# Interface replacements in an antibody Fv against Glutaredoxin-1

Target, Glutaredoxin-1: MTITIYGRDNCSYCKRAVELAKQLKGHGYGDYEYIDITSAGINKETLSNLVGKPVDTIPQIFIHGEHIGGYTEFAALVSTL

Starting Fv, with heavy (HC) and light (LC) chains each numbered sequentially: VH: EVQLVESGGGLVQPGGSLRLSCAASEFTISDYLISWVRQAPGKGLEWVSVITSFGLTKYADSVKGRFTISRDNSKNTLYLQMNSLRAEDTGVYYCARHGEARLAYWGQGTLVTVSS VL: DIQMTQSPSSLSASVGDRVTITCQASQDLGPFLNWYQQKPGKAPKLLIFDDGELETGVPSRFSASGSGTDFTFTISSLQPEDIATYYCHQGVGLTSTFGQGTRLEIK

All structures and binding outcomes described here were computed, and none was measured.

## HC S53A + F54Y + A101S

Combining HC S53A + F54Y + A101S gave a large predicted loss, with no reliable pose. In CDR-H2, HC Ser53 had hydrogen-bonded to target Glu73, while HC Phe54 lay against target Glu73, Ala76 and Leu77. Alanine lacks serine's hydroxyl, but the blame could not be divided among the replacements.

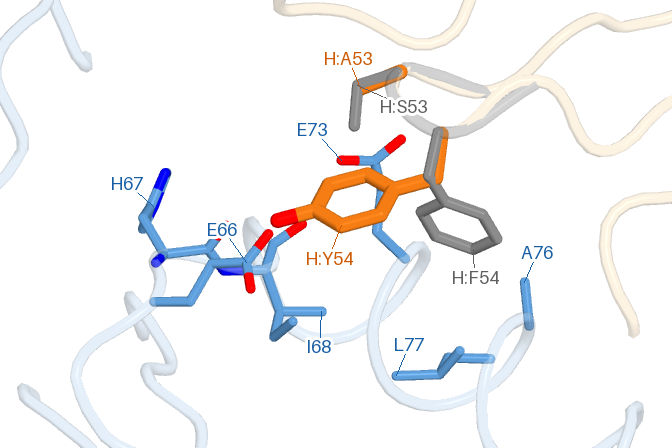
HC S53A + F54Y overlaid on the earlier pose near target Glu73, Ala76 and Leu77, with old side chains gray, new ones orange and target residues blue. Throughout, dashed lines are the polar contacts of just the one model drawn; the text counts only contacts that most of the models share.

## HC F54W + L56Y + A101Y

A large predicted loss also followed HC F54W + L56Y + A101Y. HC Leu56 had rested on target Ala76 and Thr80, and HC Ala101 had grazed target Tyr13 and Thr72. Each replacement added aromatic bulk, so crowding may explain why no convincing complex emerged.

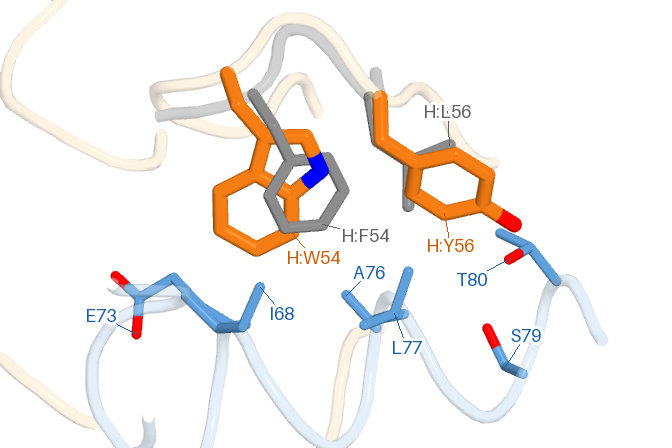
HC F54W + L56Y beside target Glu73, Ala76, Leu77 and Thr80.

## LC G93Y

LC G93Y alone produced a large predicted loss and left the pose uncertain. This CDR-L3 glycine had made no stable contact with the target, so contacts offered no explanation.

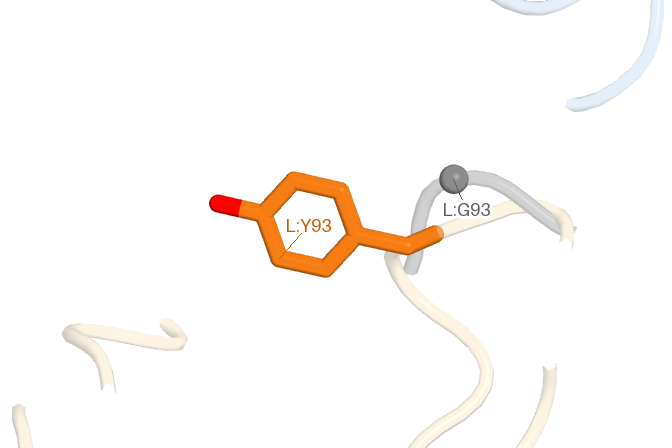
LC G93Y overlaid on the earlier pose, with no target residue close enough to draw.

## HC L33I + G99R + LC G93Y

HC L33I + G99R + LC G93Y yielded a predicted gain and became the incumbent, the design to build on. In CDR-H3, HC Gly99 had only brushed target Thr57, whereas HC Arg99 formed a salt bridge with target Asp56 and hydrogen-bonded to its backbone. HC Ile33 preserved leucine's packing on target Thr72 and Glu73, and LC Tyr93 just reached target Arg16.

Elsewhere, HC Ala101 gained packing and a backbone hydrogen bond with target Tyr13, while HC Tyr32 lost its bond to the backbone of target Pro54. The long, positive arginine, well suited to an acidic loop residue, was the likeliest contributor, though it was not tested alone. The effect of LC G93Y evidently depended on its company.

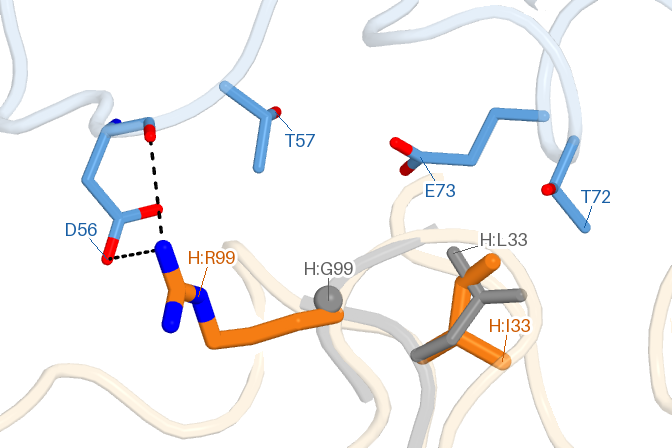
HC L33I + G99R with target Asp56, Thr57, Thr72 and Glu73.

## HC S53H + E100I

With HC S53H + E100I, the predicted loss was large and the pose unresolved. HC Glu100 had nestled among target Tyr13, Thr57, Gly70 and Tyr71, hydrogen-bonding to the backbone of Tyr71 and Thr72 and to the Thr72 side chain. A carboxylate suits the exposed amides at the start of a helix, and isoleucine cannot accept such bonds. Histidine may also have disturbed the bond from HC Ser53 to target Glu73.

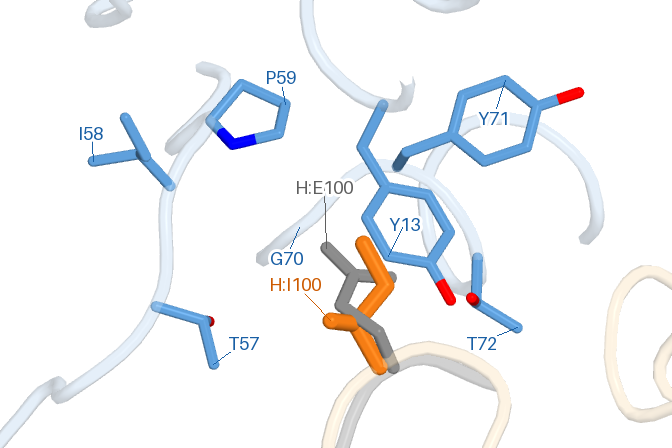
HC E100I overlaid on the earlier pose among target Tyr13, Gly70, Tyr71 and Thr72.

## HC L56G + LC L29A

HC L56G + LC L29A led to a large predicted loss. The shortened leucines had touched target Ala76 and Thr80 (HC) and, faintly, Arg16 (LC). No dependable pose remained, perhaps because their loops lost internal support.

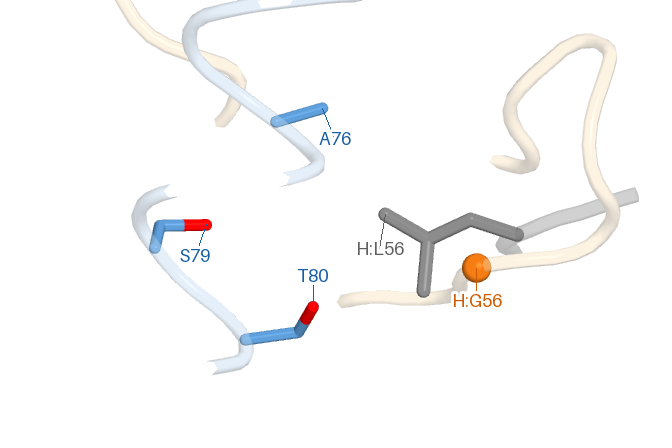
HC L56G near target Ala76, Ser79 and Thr80.

## HC I29F + F54Y + H98Q

The variant HC I29F + F54Y + H98Q registered a predicted loss. HC Tyr54 left the helix contacts of phenylalanine for target Lys53, His67 and Ile68, hydrogen-bonding to His67. HC Ser53 switched from target Glu73 to Lys53, while HC Asp31 and Leu56 lost packing on target Lys53 and Ala76, respectively. HC position 29 stayed off the target, and HC Gln98 made only a slight new contact with target Thr72. These mixed changes identified no single cause.

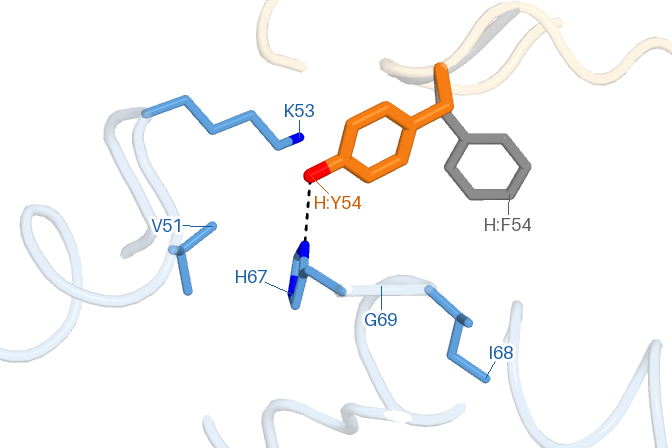
HC F54Y near target Lys53, His67 and Ile68, with the old binder overlaid on the new pose.

## LC F32W + Y93R + L94V

LC F32W + Y93R + L94V likewise brought a predicted loss. In CDR-L1, LC Phe32 had covered target Ser12, Tyr13 and Arg16, but the larger tryptophan missed Tyr13. LC Arg93 gave up tyrosine's marginal contact with target Arg16, although LC Val94 sat more firmly on target Ala76 than leucine had. HC Arg99 also lost its backbone bond to target Asp56, which may have added to the cost.

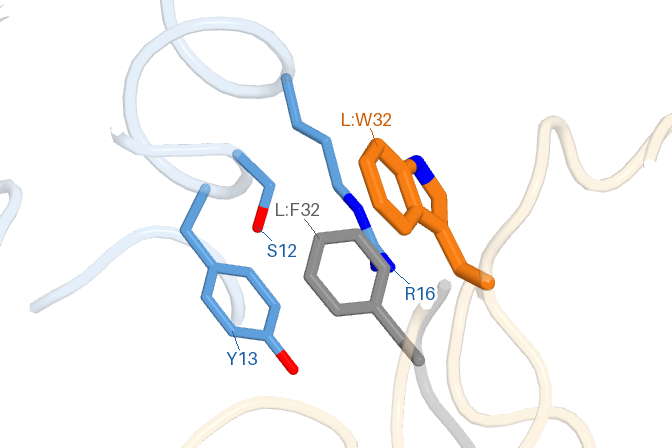
LC F32W against target Ser12, Tyr13 and Arg16.

## HC L56V

HC L56V delivered a predicted gain and became the incumbent. Valine abandoned leucine's contacts with target Ala76 and Thr80, and the neighboring residues changed partners. HC Ser53 bonded to target Lys53 instead of Glu73, and HC Phe54 left target Leu77 for His67 and Ile68. The shorter, branched side chain may have let CDR-H2 settle against the target's strand while still supporting the loop.

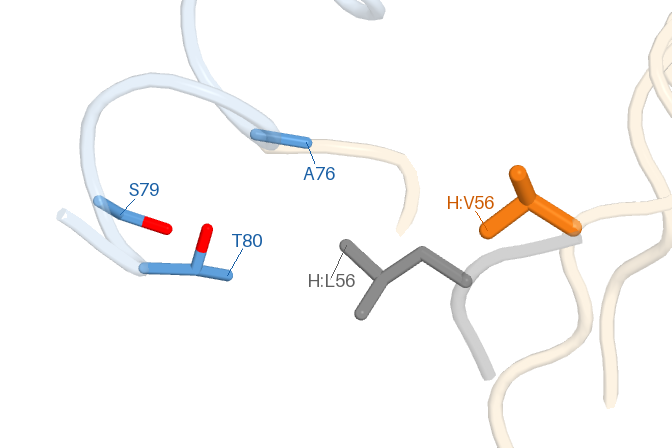
HC L56V near target Ala76, Ser79 and Thr80.

## LC Y93K

For LC Y93K, the result was a large predicted loss without a credible pose. In the incumbent, LC Tyr93 had come to lie on target Ala75. A flexible, charged lysine was presumably a poor cover for this nonpolar helix surface.

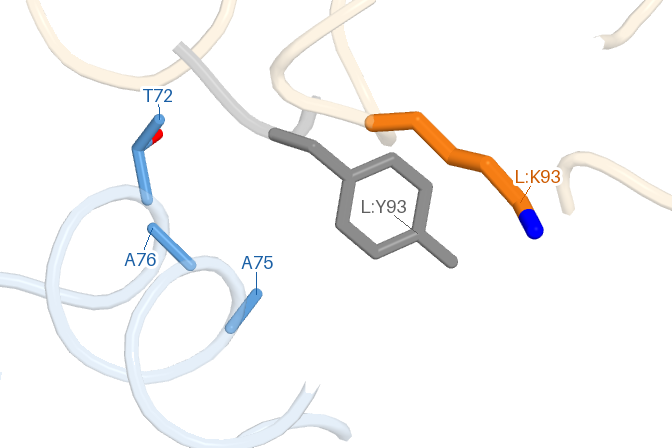
LC Y93K near target Thr72, Ala75 and Ala76.

## LC V92H

LC V92H caused a large predicted loss. Valine had skimmed target Tyr71, Thr72 and Ala75, whereas histidine packed against Tyr71 and hydrogen-bonded to it. However, HC Glu100 lost its packing on target Gly70 and its side-chain bond to Thr72, and HC Ala101 lost its bond to target Tyr13. The new contact apparently came at the expense of more valuable ones in CDR-H3.

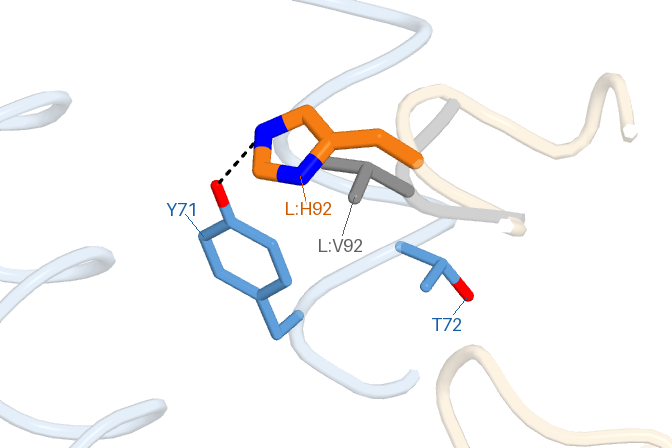
LC V92H beside target Tyr71 and Thr72.

## LC L29P

A large predicted loss accompanied LC L29P, and no trustworthy pose was found. Leucine's slight contact with target Arg16 hardly accounted for this. Proline, which restricts the backbone, may have distorted CDR-L1.

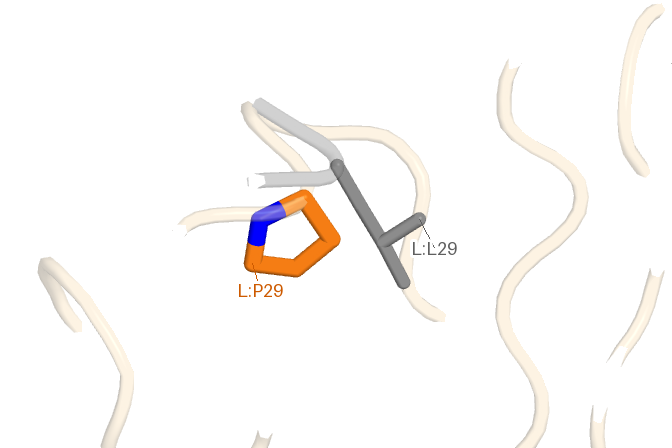
LC L29P, with no target residue near enough to show.

## HC D31M + LC V92Y

HC D31M + LC V92Y incurred a large predicted loss, with the binder's placement uncertain. Methionine removed the negative charge of HC Asp31, which had lain against target Lys53 and Pro54. Tyrosine put a ring where LC Val92 had skimmed target Tyr71, possibly repeating the difficulty with histidine.

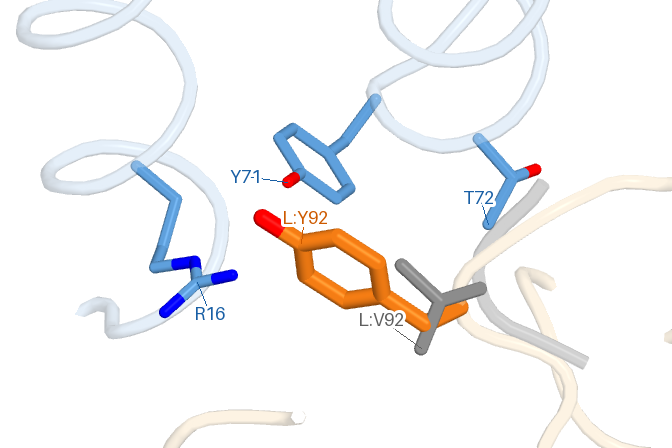
LC V92Y overlaid on the earlier pose near target Arg16, Tyr71 and Thr72.

## LC D50E

LC D50E resulted in a large predicted loss and no well-defined complex. In CDR-L2, LC Asp50 had both touched and hydrogen-bonded to target Tyr13. Since glutamate keeps the charge but adds a methylene, the site probably required the shorter reach.

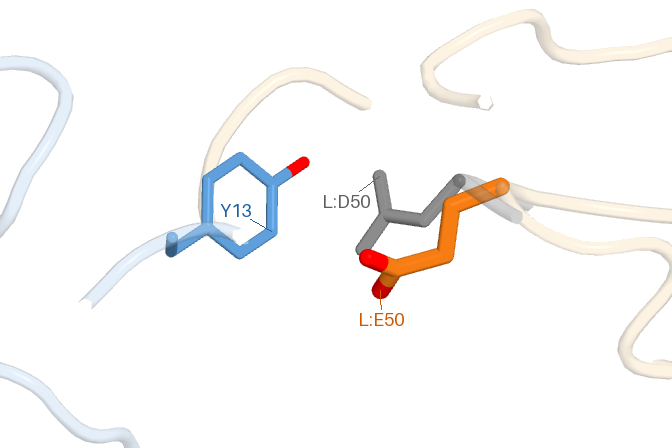
LC D50E next to target Tyr13.

## HC F54Y + LC L29F

HC F54Y + LC L29F achieved a predicted gain and replaced the incumbent. HC Phe54 had packed on target His67 and Ile68; tyrosine lay on Lys53 and His67 and added a hydrogen bond to His67. LC Phe29, like leucine, scarcely met target Arg16. HC F54Y had appeared earlier in losing combinations, but here the ring already faced His67, which may have made its hydroxyl useful. Neither replacement was tested alone.

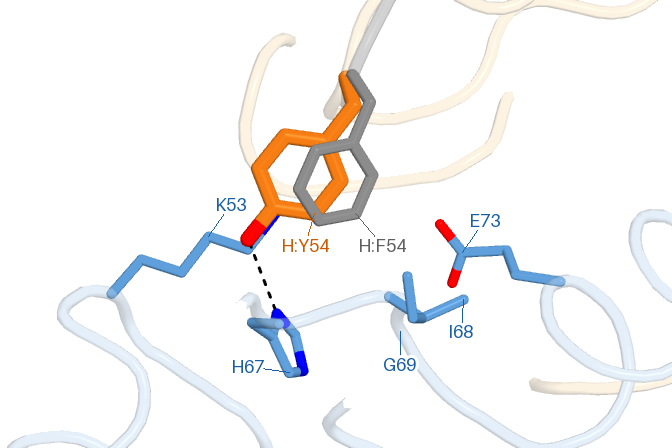
HC F54Y with target Lys53, His67 and Ile68.

## LC F32L + Y93S

LC F32L + Y93S showed a predicted loss. LC Leu32 retained target Tyr13 and Arg16 but lost phenylalanine's contacts with Ser12 and Tyr71. LC Ser93 kept target Ala75 but not Ala76. The smaller side chains covered less surface, which a new backbone bond from LC Phe29 to target Arg16 apparently did not offset.

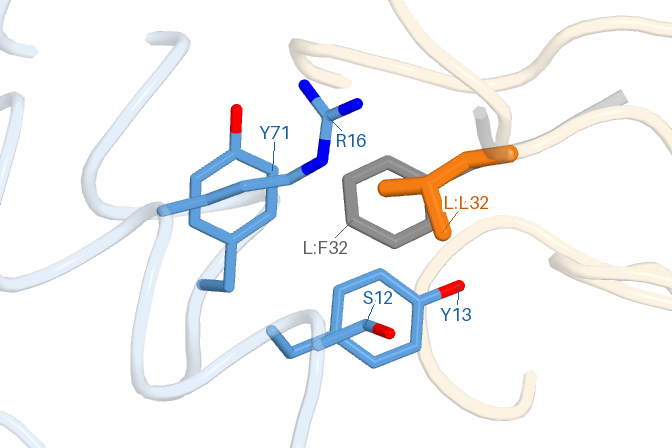
LC F32L among target Ser12, Tyr13, Arg16 and Tyr71.

## The final design

The best design carried HC L33I + F54Y + L56V + G99R and LC L29F + G93Y. It represented a large predicted gain over the start, with a confidently modelled interface.

Final sequences: VH: EVQLVESGGGLVQPGGSLRLSCAASEFTISDYIISWVRQAPGKGLEWVSVITSYGVTKYADSVKGRFTISRDNSKNTLYLQMNSLRAEDTGVYYCARHREARLAYWGQGTLVTVSS VL: DIQMTQSPSSLSASVGDRVTITCQASQDFGPFLNWYQQKPGKAPKLLIFDDGELETGVPSRFSASGSGTDFTFTISSLQPEDIATYYCHQGVYLTSTFGQGTRLEIK

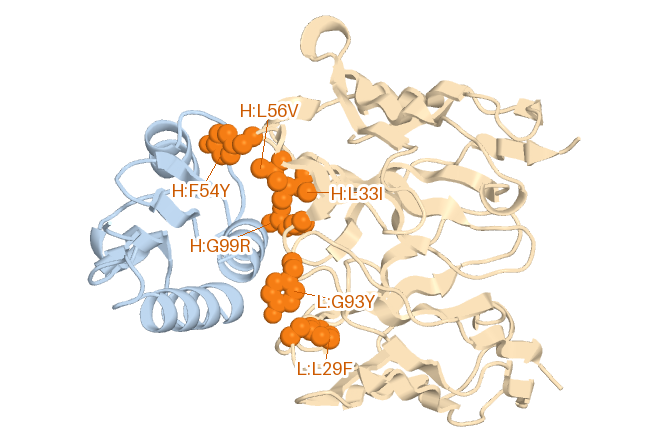
The final complex, with the target pale blue, the binder pale orange and side chains differing from the start as orange spheres.

## What the target wants from a binder

The predictions favored CDR-H3 as the anchor: an acidic HC Glu100 at target Tyr71 and Thr72, a basic HC Arg99 at target Asp56, and a small HC Ala101 against target Tyr13. That tyrosine was also held by the short carboxylate of LC Asp50 and by LC Phe32, whose ring spanned target Ser12 to Arg16 and reached Tyr71.

In CDR-H2, they favored HC Ser53 and Tyr54 as hydrogen-bonding partners for target Lys53 and His67, with a compact valine at HC 56. The target helix from Tyr71 to Ala76 was best covered by largely nonpolar side chains: HC Ile33 and LC Val92, Tyr93 and Leu94.

Single replacements argued against a longer acid at LC 50, lysine at LC 93, proline at LC 29 and histidine at LC 92. Combined ones suggested, less firmly, avoiding resizing LC Phe32 or making HC Glu100 nonpolar. A new contact was not expected to help if it displaced the CDR-H3 hydrogen bonds.